A methionine on a β-strand of the target, dynein light chain roadblock, met both a helix and a strand of the starting 72-residue minibinder. Around it, the binder's helices lay against a target helix, and its second strand paired with the target's strand.

Target sequence: MVDVDETIKRIQSQKGVLGVLIMDVCGRPIRSTFDDESTAQYADRLHELCEKSRNVVKDLDQTNDLSFLRMRTKNNEIIIAPDRDYLIAVVSNKST

Starting binder sequence: NRIEELPSPGNATEEENKEFVDKMTRLLIEENLELVDALFVLMGADTPENPTIDIEVESKKGKTYRFRLVRD

Backbone model:
Amino acid sequence: MVDVDETIKRIQSQKGVLGVLIMDVCGRPIRSTFDDESTAQYADRLHELCEKSRNVVKDLDQTNDLSFLRMRTKNNEIIIAPDRDYLIAVVSNKST
Amino acid sequence: NRIEELPSPGNATEEENKEFVDKMTRLLIEENLELVDALFVLMGADTPENPTIDIEVESKKGKTYRFRLVRD
């Protein structure tokens, strides 16, 4: 059983991390360090992107699976990774 | 909005990366442009200085696929 509060604390303590969102397999927020409006937007949109990406990976090779997504702009980064029955999204500043 | 193919540094062939990008273009640009617009807002890429989002998809078998969302 995963202790999500300890996981969030560990991730949030890393330099540059703006926040952490943990979702279930349906994209519903379980824990979030963001306000409610941001949480809803992140959860819905990131889950949808993740599922579409996972489906294409498996369409190309049914024995493969998604490990993680990384989204990068000049200033920001979001990493989205499945972890057991959860989906974890980490939003960071892309400093230095 | 459009998708540009990016070179993949992983084990994916050029043909595999193109096929991945073609499928993602259909799912995102052709079928769900609202999602793409929302991603630009979420990433803070709705400004002139930062009009692109680079996306990297890592798979468990080590193939990496890369593409870029470009705001028009």

All structures and effects on binding came from computational prediction, and none was measured. Each round altered the working design, the best so far, and its substitutions were carried forward only if computed binding went up.

Round 1 combined A45->Q, in a binder loop, with V57->N, in the second strand, and computed binding stayed level. The glutamine made fuller contact with target T73. The asparagine kept target L69 but exchanged S53 for L66, while binder K23 lost its salt bridge to target D59. Gains and losses may have offset each other.

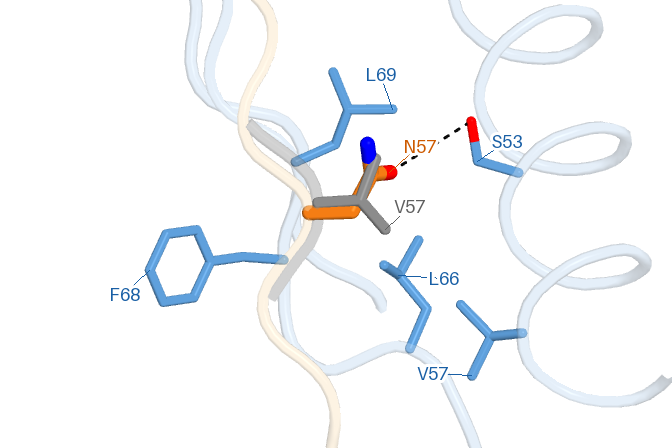
V57->N near target S53, L66 and L69, with the old side chain in gray, the new one in orange and target residues in blue. In every panel, a dashed line is a polar contact in that particular model; the discussion ignores those that don't recur across predictions.

In round 2, the loop substitutions N32->D and R71->A raised computed binding, and both entered the working design. Binder N32 had hydrogen-bonded to target E48. The aspartate instead formed a salt bridge with target K52, and binder L28 also came to rest against that lysine. The new charge pair plausibly outweighed repulsion from nearby E48. Binder position 71 had no stable contact in either form, but its contribution was not tested separately.

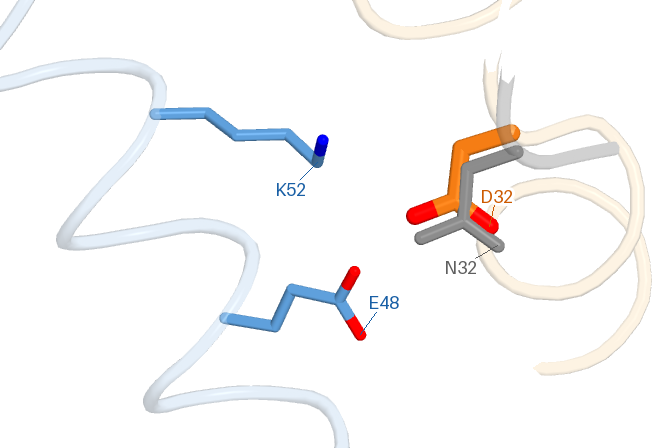
N32->D with target E48 and K52.

Round 3 paired A38->D in the second helix with E58->F in the second strand, leaving computed binding about the same. The aspartate gained a salt bridge to target R45 as binder E34 lost its own, so one acid effectively replaced another. The phenylalanine retained the backbone hydrogen bonds to target S67 and F68 and added contact with R70.

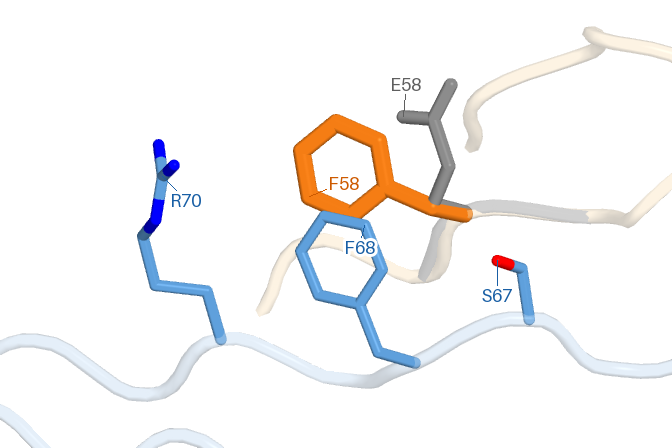
E58->F beside target S67, F68 and R70.

K60->L, in the loop after the second strand, made little difference to computed binding in round 4. The leucine lost contact with target L66 but preserved the hydrogen bonds to N64 and D65. These used the binder's backbone, which probably made the side chain less important.

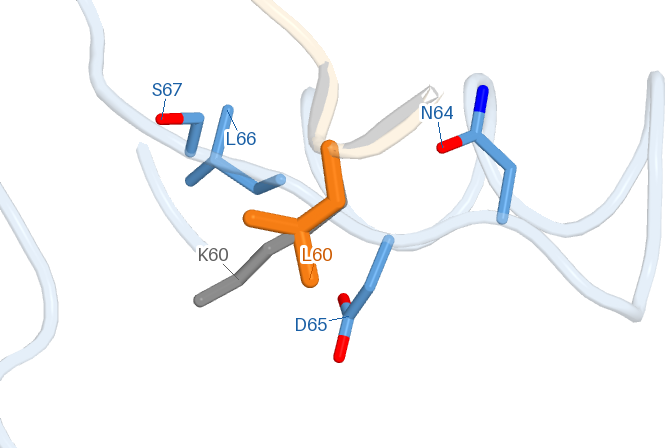
K60->L near target N64, D65, L66 and S67.

Round 5 introduced K23->N in the first helix, and computed binding held steady. The lysine had touched target V56 and L60 and formed a salt bridge with D59, whereas the shorter asparagine reached only V56. That bridge appeared dispensable, as exposed charge pairs competing with water often are.

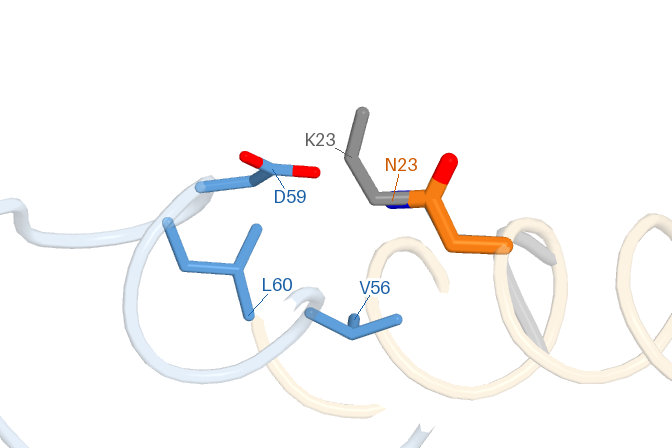
K23->N with target V56, D59 and L60.

With E19->I, also in the first helix, round 6 produced no appreciable change in computed binding. Both side chains rested on target L60, and the more hydrophobic one found no additional partner.

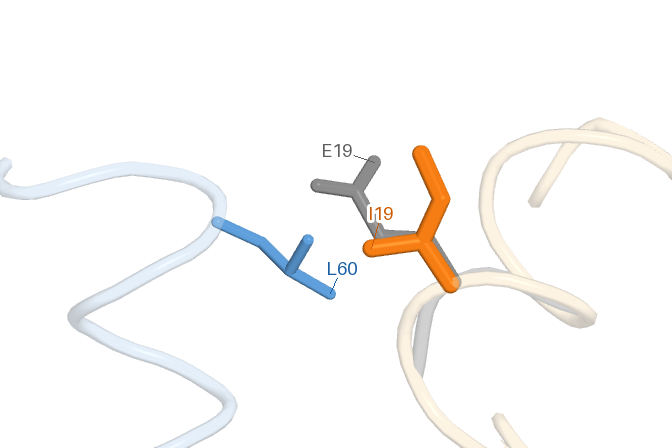
E19->I next to target L60.

Round 7 tried E19->Y together with E56->D in the second strand, and computed binding was essentially unchanged. The tyrosine extended beyond target L60 to V56 and D59. The aspartate, shorter than glutamate by one carbon, kept the backbone pairing with target R70 but lost the salt bridge. Either the effects canceled or both were small.

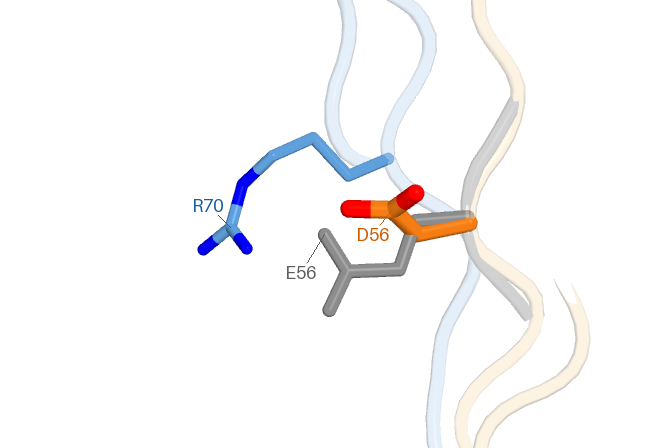
E56->D opposite target R70.

Round 8 brought F20->V in the first helix and L42->I in the second. Computed binding went up, and the working design took both. The smaller valine retained target V56 and L60 while giving up target V57. The isoleucine touched target Q41, Y42 and R45, as the leucine had. A closer fit of these hydrophobic side chains was possible, but the contacts did not explain the gain or show which substitution supplied it.

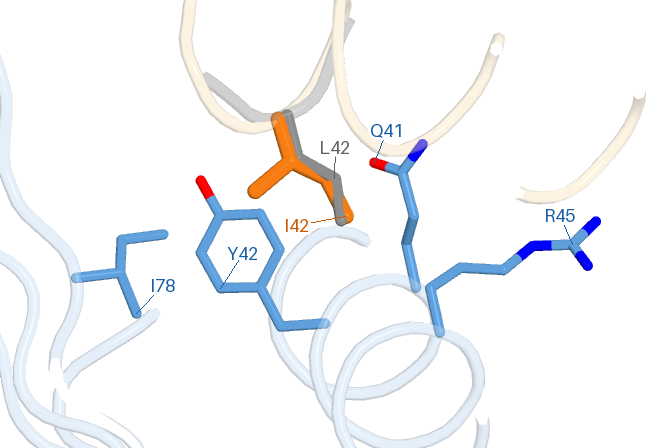
L42->I among target Q41, Y42, R45 and I78.

After P48->E in round 9, computed binding remained where it was. The proline, in the loop following the second helix, had no lasting contact with the target. The glutamate only grazed target K74 and N75, forming no salt bridge with the lysine.

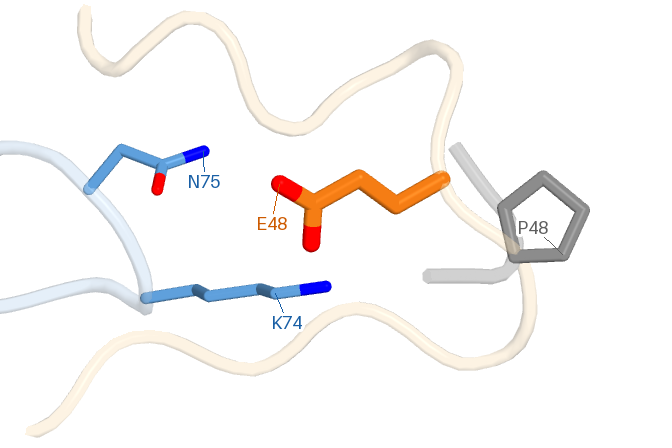
P48->E near target K74 and N75.

In round 10, L28->F in the first helix sent computed binding sharply down. The phenylalanine contacted target L49 and K52, just as the leucine had. Elsewhere, binder K23 lost its bridge to target D59 and binder I55 gained contact with target M71. Since round 5 had tolerated losing that bridge, a likelier cause was a rigid ring fitting poorly into space suited to leucine.

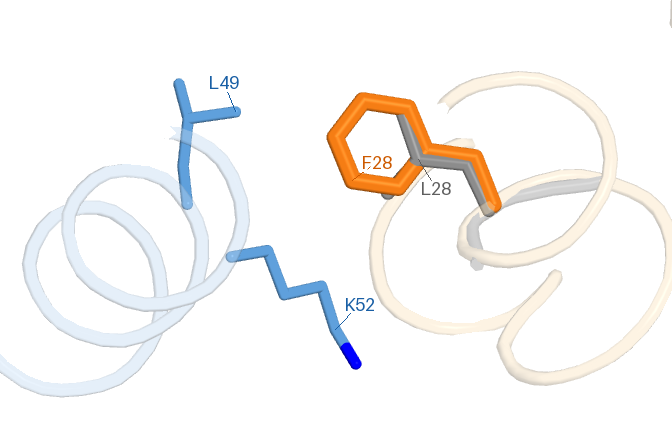
L28->F against target L49 and K52.

Round 11 placed E49->Y in the loop after the second helix, with no real effect on computed binding. The glutamate had only brushed target K74, and the tyrosine found no consistent partner, leaving its aromatic surface unused.

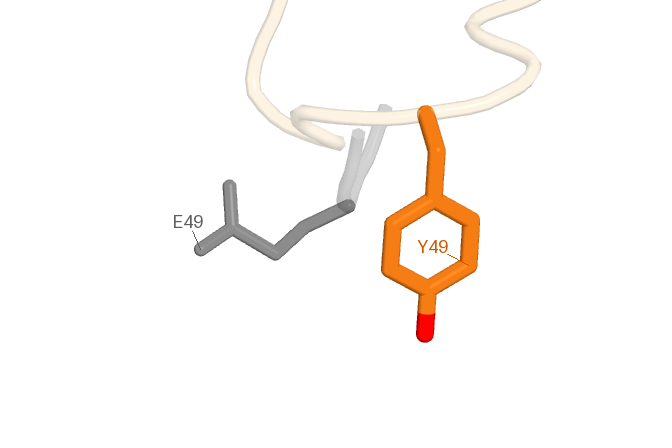
E49->Y with the old binder overlaid on the new pose and no target residue close enough to draw.

N50->E in the same loop and V57->I in the second strand left computed binding flat in round 12. The glutamate lost the asparagine's marginal contact with target K74 and N75. The isoleucine kept target L69 and reached S53, suggesting room for an extra carbon but little reward for it.

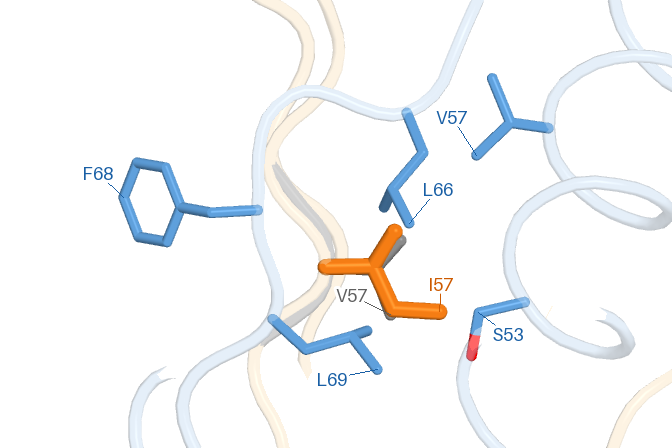
V57->I near target S53 and L69.

Round 13 joined E19->I to L28->I, both in the first helix, and computed binding went down. Position 19 still touched target L60, but I28 lost target L49 and scarcely reached K52. Binder V20 and K23 lost contact with target L60, and binder D32 no longer packed against K52. Because E19->I alone had been neutral on an earlier working design, L28->I was the likelier cause. Together with round 10, this suggested that the site needed leucine's particular shape, which neither a ring nor a chain branching nearer the backbone reproduced.

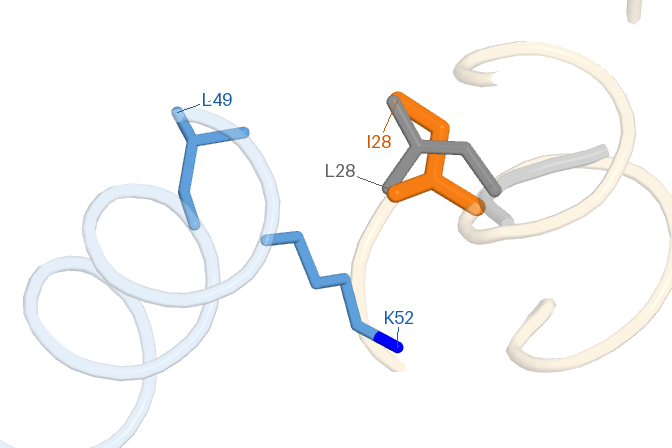
L28->I with target L49 and K52.

For round 14, K23->R and A38->E were made in the first and second helices, and computed binding barely moved. The arginine preserved the salt bridge to target D59 but lost contact with target L60. The glutamate lay against target R45, like the alanine before it, without forming a salt bridge.

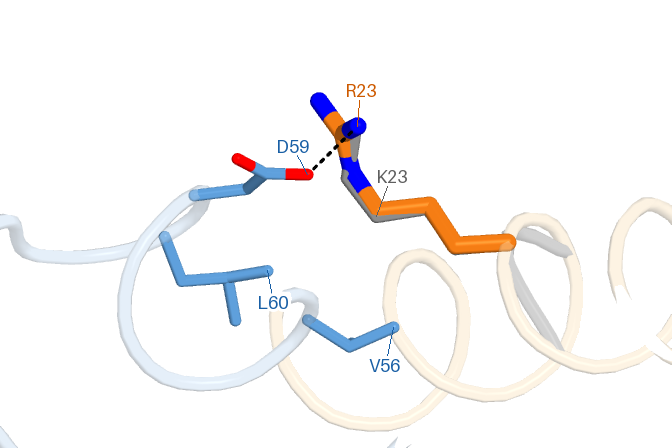
K23->R beside target V56, D59 and L60.

I53->D, in the second strand, lowered computed binding in round 15. The isoleucine had packed against target M71. The aspartate instead contacted target R72 and T73 and made a backbone hydrogen bond with R72. Binder L39 also lost M71, and binder M43 lost both its contact with R72 and its hydrogen bond to target N76. Placing a charge in this hydrophobic cluster probably cost more than the new contacts, including a salt bridge from binder D54 to R72, could recover.

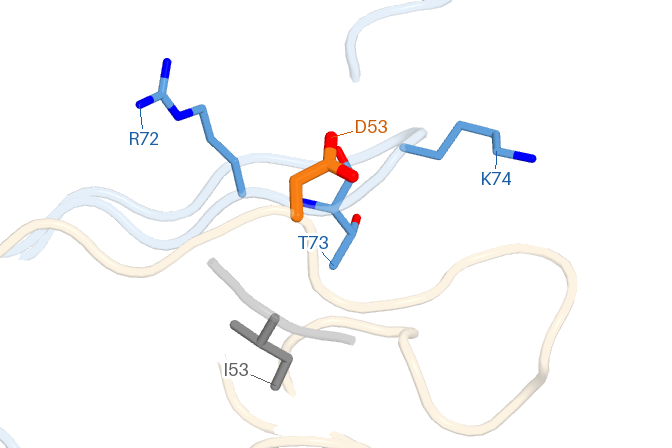
I53->D near target R72, T73 and K74, with the old binder overlaid on the new pose.

Round 16 tested the loop substitution N50->D, and computed binding showed no clear shift. A glancing contact with target K74 and N75 became a hydrogen bond to the backbone of K74. At this edge of the interface, the bond may simply have replaced one with water.

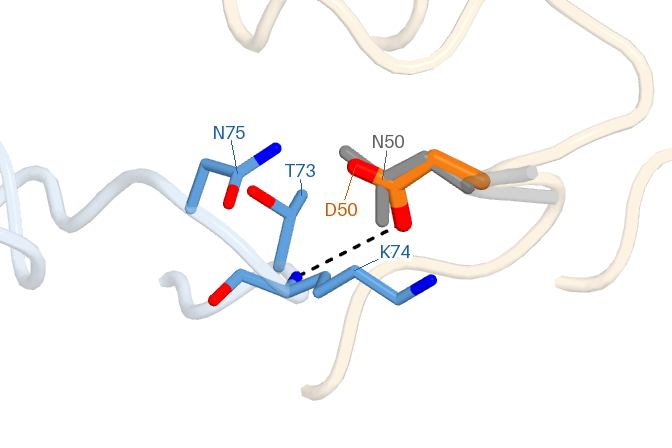
N50->D alongside target T73, K74 and N75.

In round 17, P9->G, in the loop preceding the first helix, increased computed binding and was carried forward. Neither residue had a stable contact with the target, so contacts offered no explanation. The more flexible glycine may have let the binder's own fold settle differently.

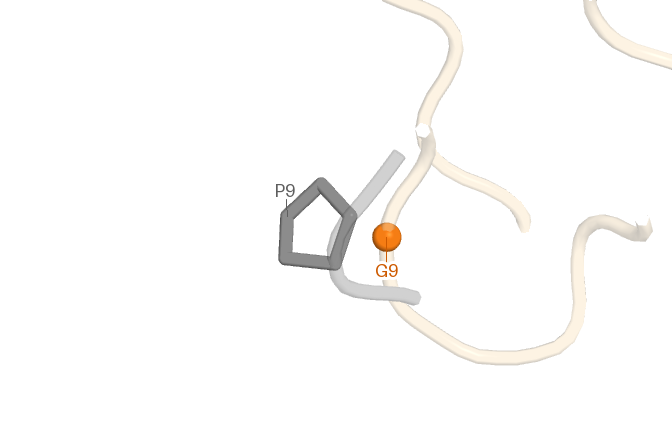
P9->G, with no target residue close enough to draw.

Round 18 combined V41->L in the second helix with S59->R in the second strand, and computed binding fell. The leucine lost the valine's faint contact with target Q41. The arginine, like the serine, hydrogen-bonded to target N64, and it also packed against N64 and target V57. However, binder E16 and K23 lost target L60, and binder K60 lost target L66. The added bulk may have displaced these neighbors, though neither substitution was tested alone.

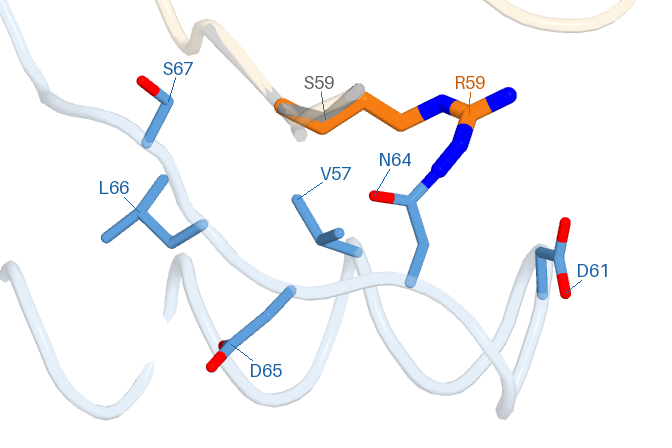
S59->R near target V57, N64 and L66.

The best design overall was the one from round 17, carrying P9->G, F20->V, N32->D, L42->I and R71->A. Its computed binding was far above that of the start, and its interface was predicted with confidence.

Final binder sequence: NRIEELPSGGNATEEENKEVVDKMTRLLIEEDLELVDALFVIMGADTPENPTIDIEVESKKGKTYRFRLVAD

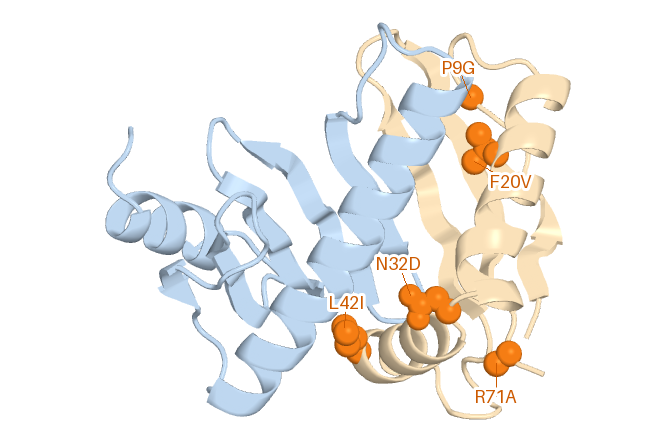
The final complex, with the target in pale blue, the binder in pale orange and side chains that differ from the start as orange spheres.

For this target, the predictions favored hydrophobic cover over its helix and neighboring strand. The clearest preferences were leucine at binder position 28, against target L49 and K52, and a nonpolar residue such as isoleucine at 53, joining binder L39 and M43 around target M71. Binder positions 54, 56, 58 and 60 supplied backbone hydrogen bonds along the target from R72 to D65, and the latter three tolerated the side-chain changes tried. The favored design also had valine at 20 against target V56 and L60, isoleucine at 42 against target Y42 and R45, and aspartate at 32 paired with target K52, although each arrived with another substitution. Glycine at 9 was preferred without touching the target.

The predictions argued against phenylalanine or isoleucine at binder position 28, aspartate at 53, and the combination of leucine at 41 with arginine at 59. Changes at 19, 23 and 48 to 50 brought no computed benefit, suggesting that preserving the fit of the hydrophobic center mattered more than adding contacts at its rim.